# Recognition of a ribonuclease P protein by a minibinder

The target was the protein component of ribonuclease P from Panacagrimonas: MTGFPRSVRLLRPAEFKRVISEGRKRRSSSFTAFEHAGQGDGAKFGITVSRKAMPRSVDRNRFKRIARESFRAAMPLPSCDVVIMAAHGARTIDRRQLATELQEYWRRLRERWPASSSS

The starting binder had 92 residues: QEPLYAYFQNDAEVDENGNLEIRVSYGVEDEEPKEGKVQTLESFPPEVRARLQAVLDETAGLSPEERAYELSDRVFIVLVQEGYLFKLLQEQ

Here is the predicted structure of the unmutated complex.
């Protein structure tokens, strides 16, 4: 398998609502993450970016791409649902800084959410 | 065929007359986002309207730049919590 299955990575409307409403907030300089226990079907994530934070589409697309690549590179992850929200200072963000912060976020997430029984 | 992630773009702004305007768009991966209709306080039932008004009131003391950022985030969170985020997009 060259990637991860799309259907297990895409947050559904109810999951998105639950993560934002009931999840724990984790702040970085580049983003805020909302995280909530998943339903045992693997990690899922979604992204939100305001046009005020990033008026240009090229910057929003770069943010989304870096976030997706970081998530893919961090797999496997415990069953946890995550929403990544771009921080308001993100328009001036260094790509390396964003990638580093995301990498560290996923690493620490793994420590906070013990893997479900792997068998 | 199905995408890896969904993303939202949200804007909330206050015009020169103090009126709140909300727009949410939804996209999947690299697709261009679908823009929703502009919404105002009158688009929502009284309970949601009250929560949105509270956001306006709570941010009124911020500088205009800080307020623009806070409005976008807080309005988005209210819409998600009240179940309106996907509903607004589907009404397109």
């Amino acid at each position: 398998m060259t990637g991860f299955p799309r259907s297990v990575r895409l947050l559904r409307p109810a999951e998105f609502k639950r993560v934002i409403s009931e999840g724990r907030k984790r702040r970085s300089s580049s983003f805020t993450a909302f995280e909530h226990a998943g339903q045992g079907d693997g990690a899922k994530f979604g992204i939100t970016v305001s046009r005020k934070a990033m008026p240009r589409s090229v910057d929003r697309n770069r943010f989304k791409r870096i976030a997706r690549e970081s998530f893919r590179a961090a797999m496997p992850l415990p069953s946890c649902d995550v929403v990544i929200m771009a921080a308001h200072g993100a328009r001036t963000i260094d790509r390396r800084q964003l990638a580093t912060e995301l990498q560290e976020y996923w690493r620490r997430l793994r420590e906070r959410w013990p893997a479900s029984s792997s068998s | 065929q199905e995408p890896l992630y969904a993303y939202f773009q949200n804007d909330a702004e206050v015009d020169e007359n103090g009126n709140l305007e909300i727009r949410v768009s939804y996209g999947v991966e690299d697709e261009e986002p679908k823009e929703g209709k502009v919404q105002t306080l009158e688009s929502f039932p009284p309970e949601v309207r009250a929560r949105l008004q509270a956001v306006l009131d709570e941010t009124a003391g911020l500088s205009p730049e800080e307020r623009a950022y806070e409005l976008s985030d807080r309005v988005f969170i209210v819409l998600v919590q009240e179940g309106y985020l996907f509903k607004l997009l589907q009404e397109q």

In the starting complex, the binder's first strand ran alongside a target strand, with binder Phe8 and Asn10 making backbone hydrogen bonds to the target's Ile47, Val49 and Arg51. The binder's second helix laid Phe76, Ile77 and Val80 over a largely nonpolar surface that included target Phe16, Ile20 and Met85. Nearby, binder glutamates paired with target Arg51, Lys52 and Arg68.

All structures and effects described here were computed, and none was measured. Each mutant was made from, and compared with, the best design up to that point, called the template.

## The binder's loops and their neighbors

Leu4Asn/Asp73Glu left predicted binding essentially unchanged. In the binder's N-terminal loop, Leu4 had rested against target Phe4, whereas asparagine only grazed target Leu10. On the second helix, the longer Glu73 formed salt bridges with target Lys25 and Arg27 and made firmer contact with target Met85. Exposed ion pairs often repay little more than the cost of shedding water, which may explain the lack of gain. Neither mutation was kept.

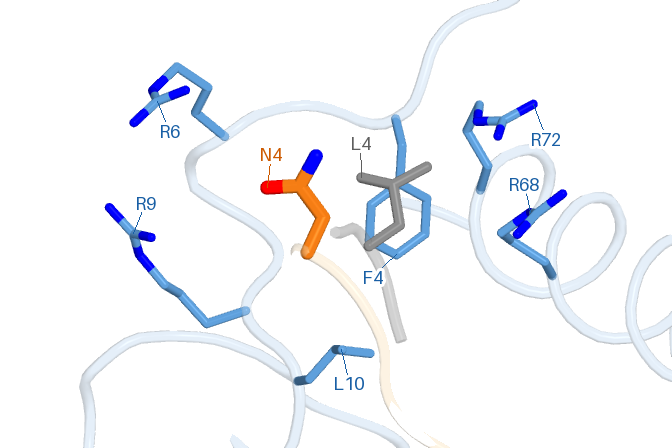
Leu4Asn near target Phe4 and Leu10, with the old side chain in gray, the new one in orange and target residues in blue. In every panel, a dashed line is a polar contact in that particular model; the description keeps to bonds found in a majority of the models.

Tyr5Val/Ala12Arg was computed to be strongly unfavorable and was discarded. Binder Tyr5 had lain against target Ile47 and Arg68, while Ala12, on the first strand, had scarcely reached target Lys52. The mutant could not be placed reliably on the target. Valine may have been too small to replace the ring, or arginine may have been repelled by the lysine, but the effects could not be separated.

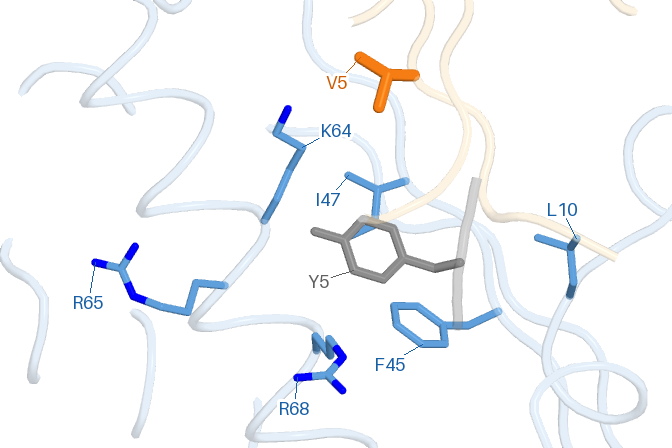
Tyr5Val, laid onto the template's pose, beside target Phe45, Ile47 and Arg68.

With Glu35Gln, predicted affinity stayed about the same, and the template was retained. The binder's loop glutamate had formed a salt bridge with target Arg51, and the neutral amide found no lasting partner. That ion pair apparently contributed little on balance.

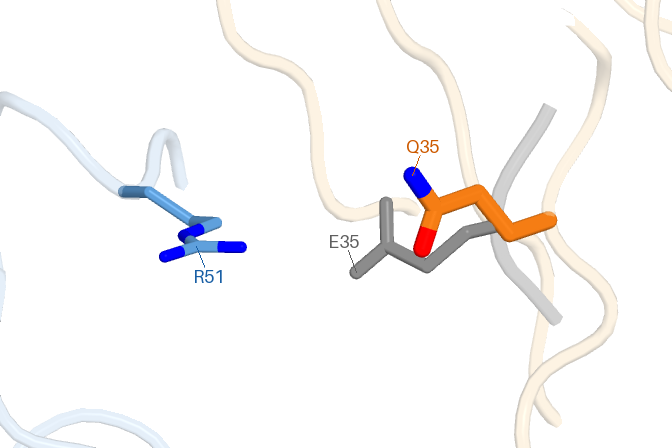
Glu35Gln beside target Arg51.

The Leu4Glu mutant ranked level with the template and was not adopted. Nonpolar contact with target Phe4 gave way to a backbone hydrogen bond with target Ser7. Although the target was rich in basic residues, the added carboxylate formed no salt bridge.

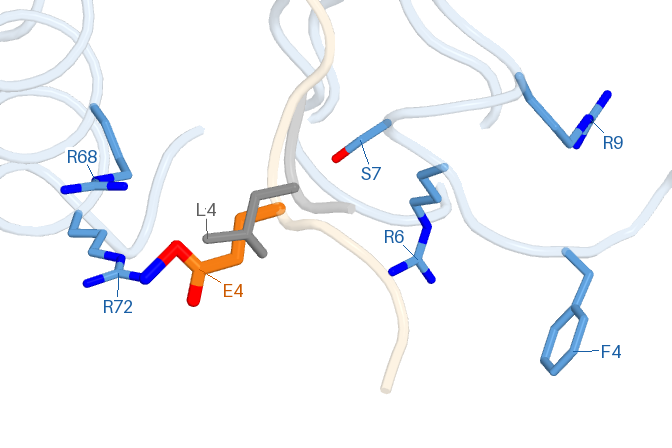
Leu4Glu near target Phe4, Arg6 and Ser7.

Leu4Arg made no appreciable difference to the modelled interaction, so leucine stayed. The arginine lay along target Ser7 and Leu10 instead of target Phe4, and binder Pro3 met target Arg72. Tolerance of both charges suggested that electrostatics mattered little at this position.

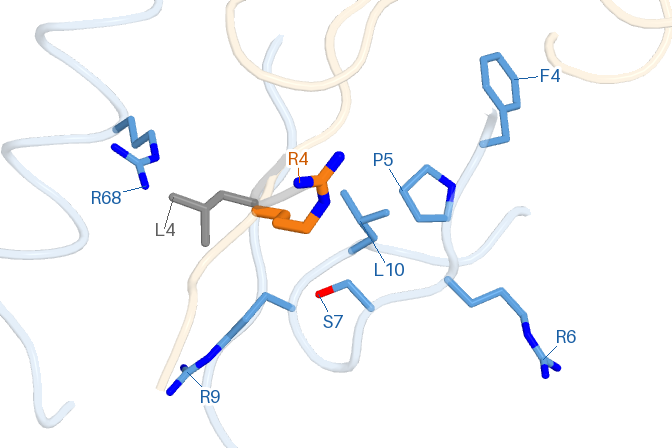
Leu4Arg among target Phe4, Ser7 and Leu10.

## Aromatic side chains around the site

Predicted binding was effectively unchanged by Tyr7Phe/Tyr69Ala, which was not carried forward. Without its hydroxyl, the ring at binder position 7 still touched target Ile47 and Lys64 and also met Val49 and Arg60. On the binder's helix, Ala69 kept contact with target His88 but lost tyrosine's contact with target Lys52 and its hydrogen bond to target Arg91. Either both changes were mild, or a gain offset a loss.

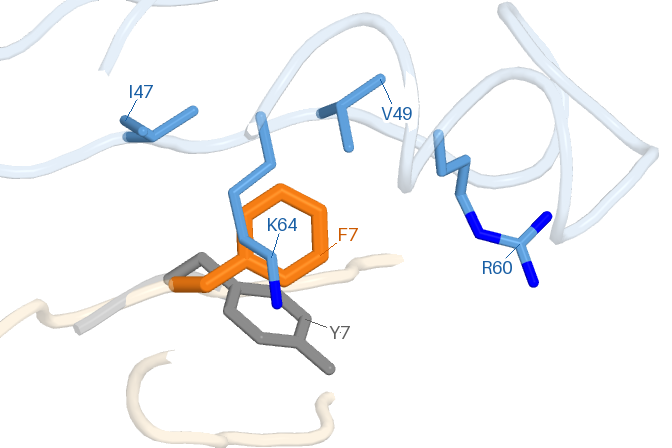
Tyr7Phe with target Ile47, Val49, Arg60 and Lys64.

Tyr5Trp was computed to be roughly neutral, leaving the template in place. The larger ring stayed against target Arg68 and exchanged target Ile47 for Phe45. This surface seemed able to accommodate more than one aromatic shape without rewarding extra size.

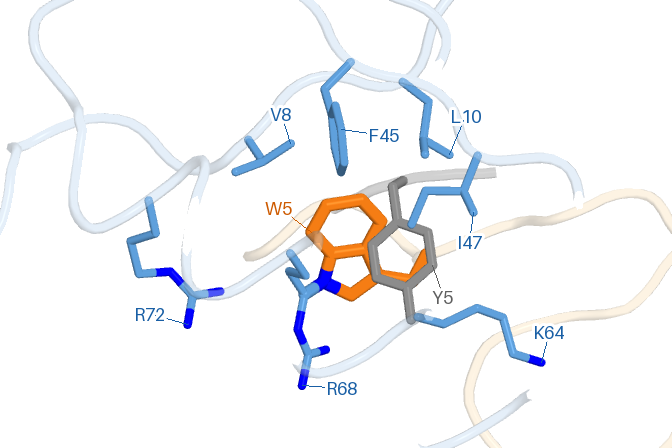
Tyr5Trp near target Phe45, Ile47 and Arg68.

For Asp11Tyr/Val80Tyr, predicted affinity decreased sharply, and the mutant was dropped. Binder Asp11 had adjoined target Arg51, and Val80 had fitted against Phe16, Lys17 and Ile20 of a target helix. No dependable model of the new complex emerged. Crowding between the helices was a plausible cause, as was removal of an acid beside a basic target loop.

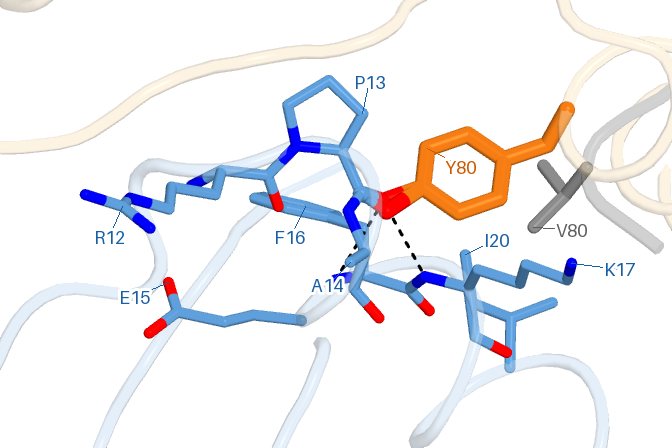
Val80Tyr beside target Phe16, Lys17 and Ile20.

Leu4Tyr ranked about the same as the template and was set aside. The tyrosine gave up leucine's contact with target Phe4 and only brushed target Arg9. Once again, the original contact appeared dispensable.

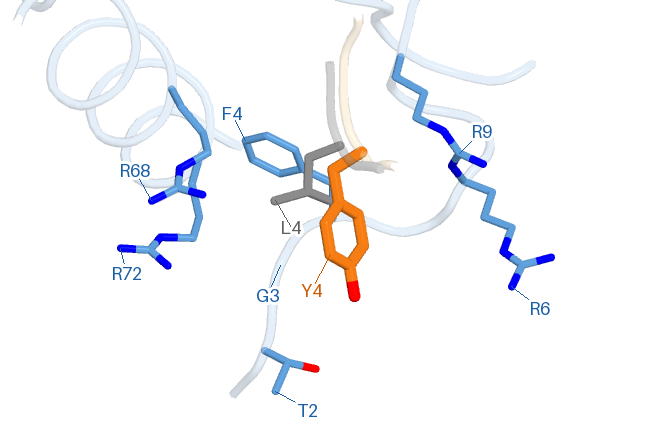
Leu4Tyr near target Phe4, Arg6 and Arg9.

## The target's sheet and adjoining helix

Asn10Arg improved predicted binding, and this mutant became the template. The binder residue kept its backbone hydrogen bonds with target Val49 and Arg51 and its contact with Ser50. In addition, arginine hydrogen-bonded to target Thr48 and lay against target Val49 and Met85, while binder Gln9 also gained contact with Val49. The benefit probably came from reach, since arginine offers a long aliphatic stem for nonpolar contact as well as a polar tip.

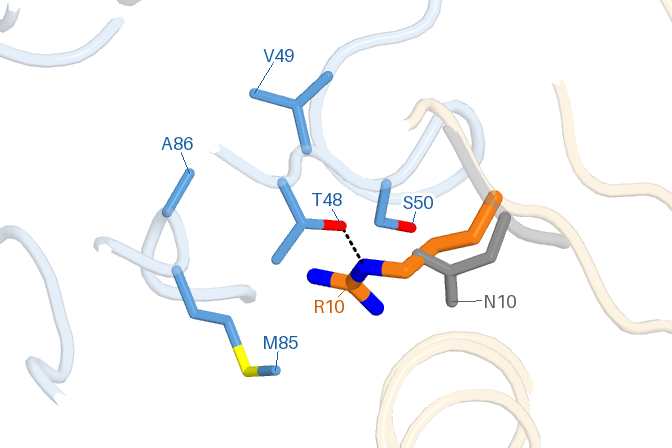
Asn10Arg with target Thr48, Val49, Ser50 and Met85.

With Glu29Asp/Phe76Lys, the modelled interaction became much weaker, and the pair was rejected. Binder Glu29 had formed a salt bridge with target Arg68, and Phe76 had covered target Thr48 and Met85. The mutant had no well-defined bound position. A charge in place of the ring was likely costly on so nonpolar a patch, although shortening the acid could also have contributed.

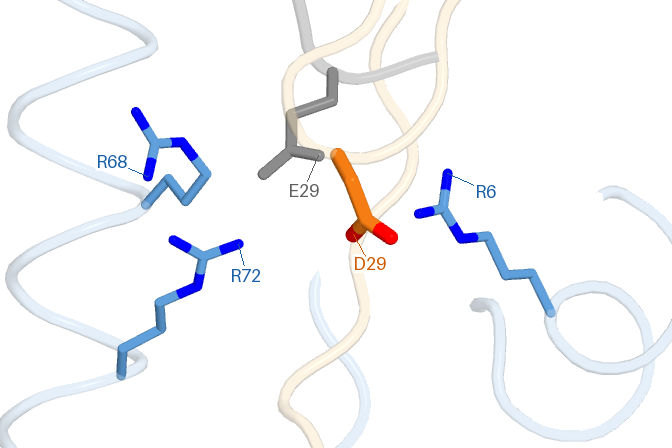
Glu29Asp near target Arg6, Arg68 and Arg72.

Phe76Leu/Gln81Met ranked far worse and was not kept. Binder Leu76 hardly reached target Thr48 and Met85, whereas Met81 preserved glutamine's contact with target Ser21. Binder Ile77 also lost target Ile20, and binder Arg23 came close to the like-charged target Arg51. Together with the preceding mutant, this suggested that position 76 needed the bulk of a ring and that nonpolar character alone was insufficient, though neither mutant isolated the position.

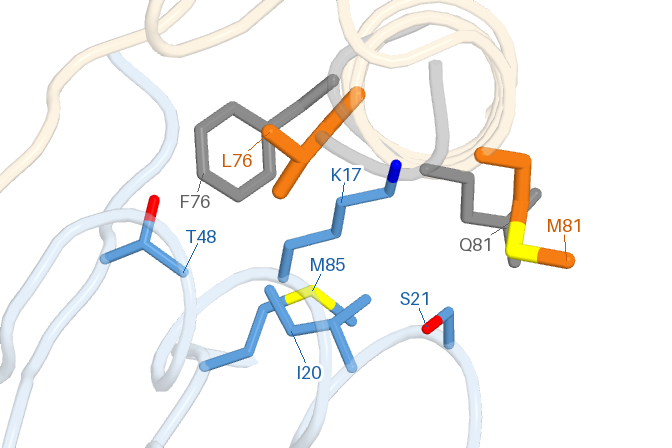
Phe76Leu/Gln81Met with target Ile20, Ser21, Thr48 and Met85.

## The binder's first strand and the loop before it

Ala6Asn was computed to be favorable and joined Arg10 in the template. Asparagine preserved alanine's backbone pairing with target Ile47, and added a hydrogen bond to the backbone of target Phe45 and contact with target Arg9. Elsewhere, binder Arg10 bonded to the backbone of target Thr48, binder Ser25 to target Arg51, and binder Glu29 paired with target Arg9. These polar gains apparently outweighed the withdrawal of binder Tyr5 from target Phe45, Ile47 and Arg68.

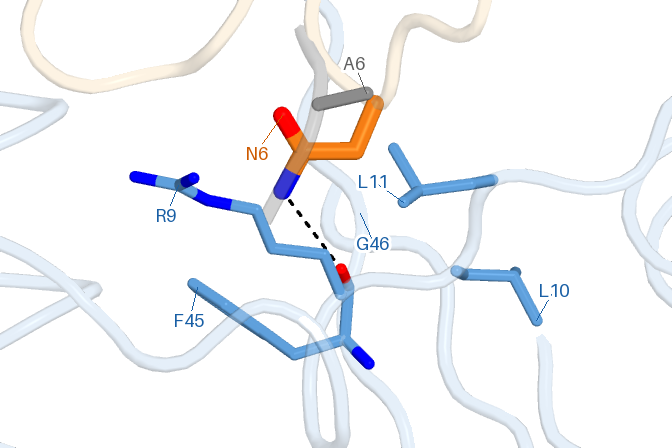
Ala6Asn among target Arg9, Leu10, Leu11 and Phe45.

Predicted affinity increased with Leu4Phe/Tyr5Phe, and both mutations were carried forward. In the template, binder Tyr5 had only skimmed target Leu10 and Leu11, but Phe5 settled against target Phe45, Ile47 and Arg68. Binder position 4 traded contact with target Leu11 for glancing approaches to Arg9, Leu10 and Phe45. Binder Val28 gained target Leu10, while binder Arg10 lost hydrogen bonds to the target backbone. Reseating the ring at position 5 was a plausible explanation, but the gain could be assigned only to the pair.

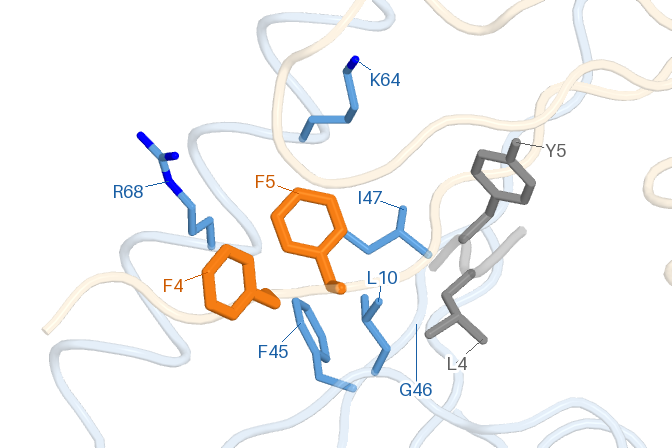
Leu4Phe/Tyr5Phe, with the earlier binder laid onto the new pose, near target Leu10, Phe45, Ile47 and Arg68.

Asn6Pro/Tyr7Phe greatly reduced predicted binding, so the template stood. Binder Asn6 had by then been hydrogen-bonded to the backbone of target Leu11. Proline lost that bond, although it kept contact with target Leu10 and a backbone bond with target Ile47. Binder Phe7 retained tyrosine's contacts and added target Arg60. Because Tyr7Phe had been tolerated in an earlier pair, proline was the likelier cause, as it restricts the backbone and cannot donate a hydrogen bond.

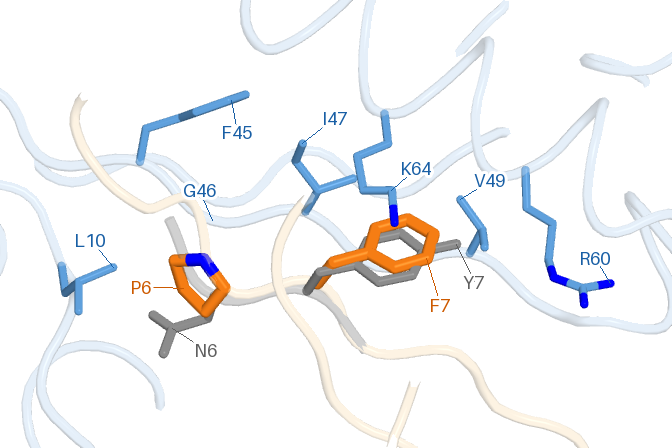
Asn6Pro/Tyr7Phe with target Leu10, Gly46, Ile47 and Arg60.

The modelled interaction got weaker with Phe8Leu/Gln9Met, which was not adopted. Binder Leu8 maintained the strand pairing and touched target Thr48, but no longer reached target Phe16. Binder Val80 and Phe86 lost that ring too. Binder Met9 stayed against target Arg51 and Arg60 and added Val49, but lacked glutamine's hydrogen bond to Arg60. A loosened cluster around target Phe16 may have been responsible, with or without the missing bond.

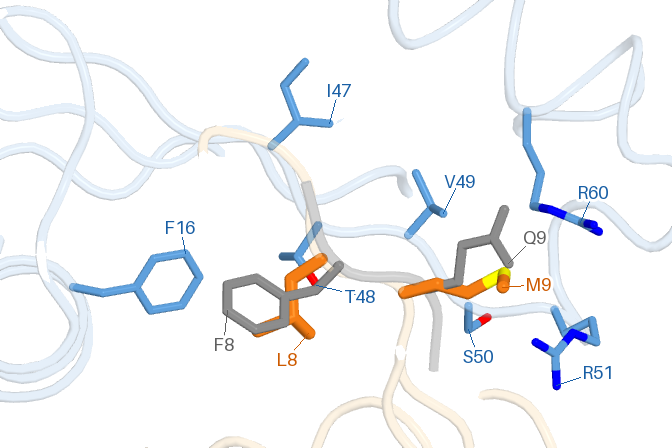
Phe8Leu/Gln9Met near target Phe16, Thr48, Val49 and Arg60.

## The surface around target Met85

Gln39Tyr/Asp73Thr ranked better and became the template. Binder loop position 39 had no persistent target contact before or after. On the helix, Asp73 had only grazed target Met85 and His88, whereas threonine sat against Met85. Binder Gln9 moved its hydrogen bond from target Arg60 to Arg51, and binder Asp11 gained one to target Ser50. A neutral side chain bearing a methyl group may have suited methionine better than either acid tried there, but an indirect effect of Tyr39 could not be excluded.

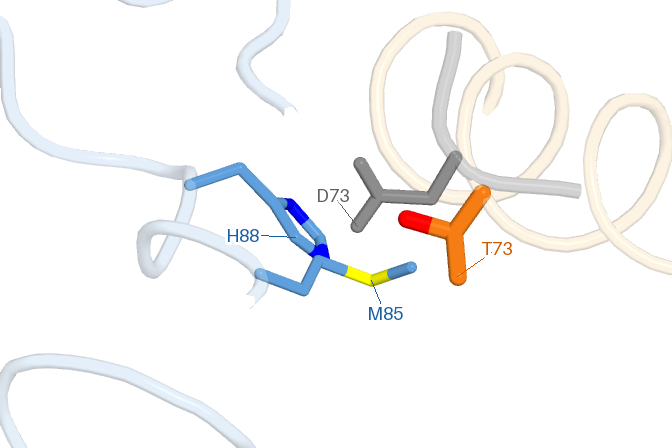
Asp73Thr beside target Met85 and His88.

## The interface as a whole

The best design carried Leu4Phe/Tyr5Phe/Ala6Asn/Asn10Arg/Gln39Tyr/Asp73Thr. It ranked far better than the starting binder, and its interface was predicted with confidence.

Its sequence was: QEPFFNYFQRDAEVDENGNLEIRVSYGVEDEEPKEGKVYTLESFPPEVRARLQAVLDETAGLSPEERAYELSTRVFIVLVQEGYLFKLLQEQ

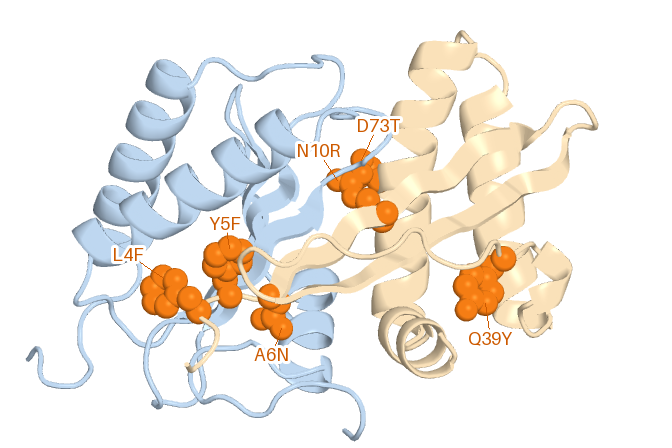
The whole final complex, with the target in pale blue, the binder in pale orange and side chains that differ from the start as orange spheres.

The predictions favored a binder strand paired with target Ile47 and Val49, with side chains that extended the contact. Single mutations supported asparagine at binder position 6, able to hydrogen-bond to the target backbone, and arginine at 10, long enough to span target Thr48 and Met85. Paired mutations pointed, less directly, to phenylalanine at binder positions 8 and 76 over target Phe16, Thr48 and Met85, a compact nonpolar residue at 80, and a small neutral one at 73. They also favored phenylalanines at binder positions 4 and 5, both of which finally lay against target Phe45 and Arg68, although position 4 had tolerated very different side chains.

Adding salt bridges from binder position 73 or removing one at 35 made little computed difference. The changes to avoid, each seen only in a double mutant, were loss of the ring at binder position 5, 8 or 76, proline at 6, and a bulky residue at 80. Basic as this target was, the predictions favored backbone pairing and well-fitted nonpolar contact over additional negative charge.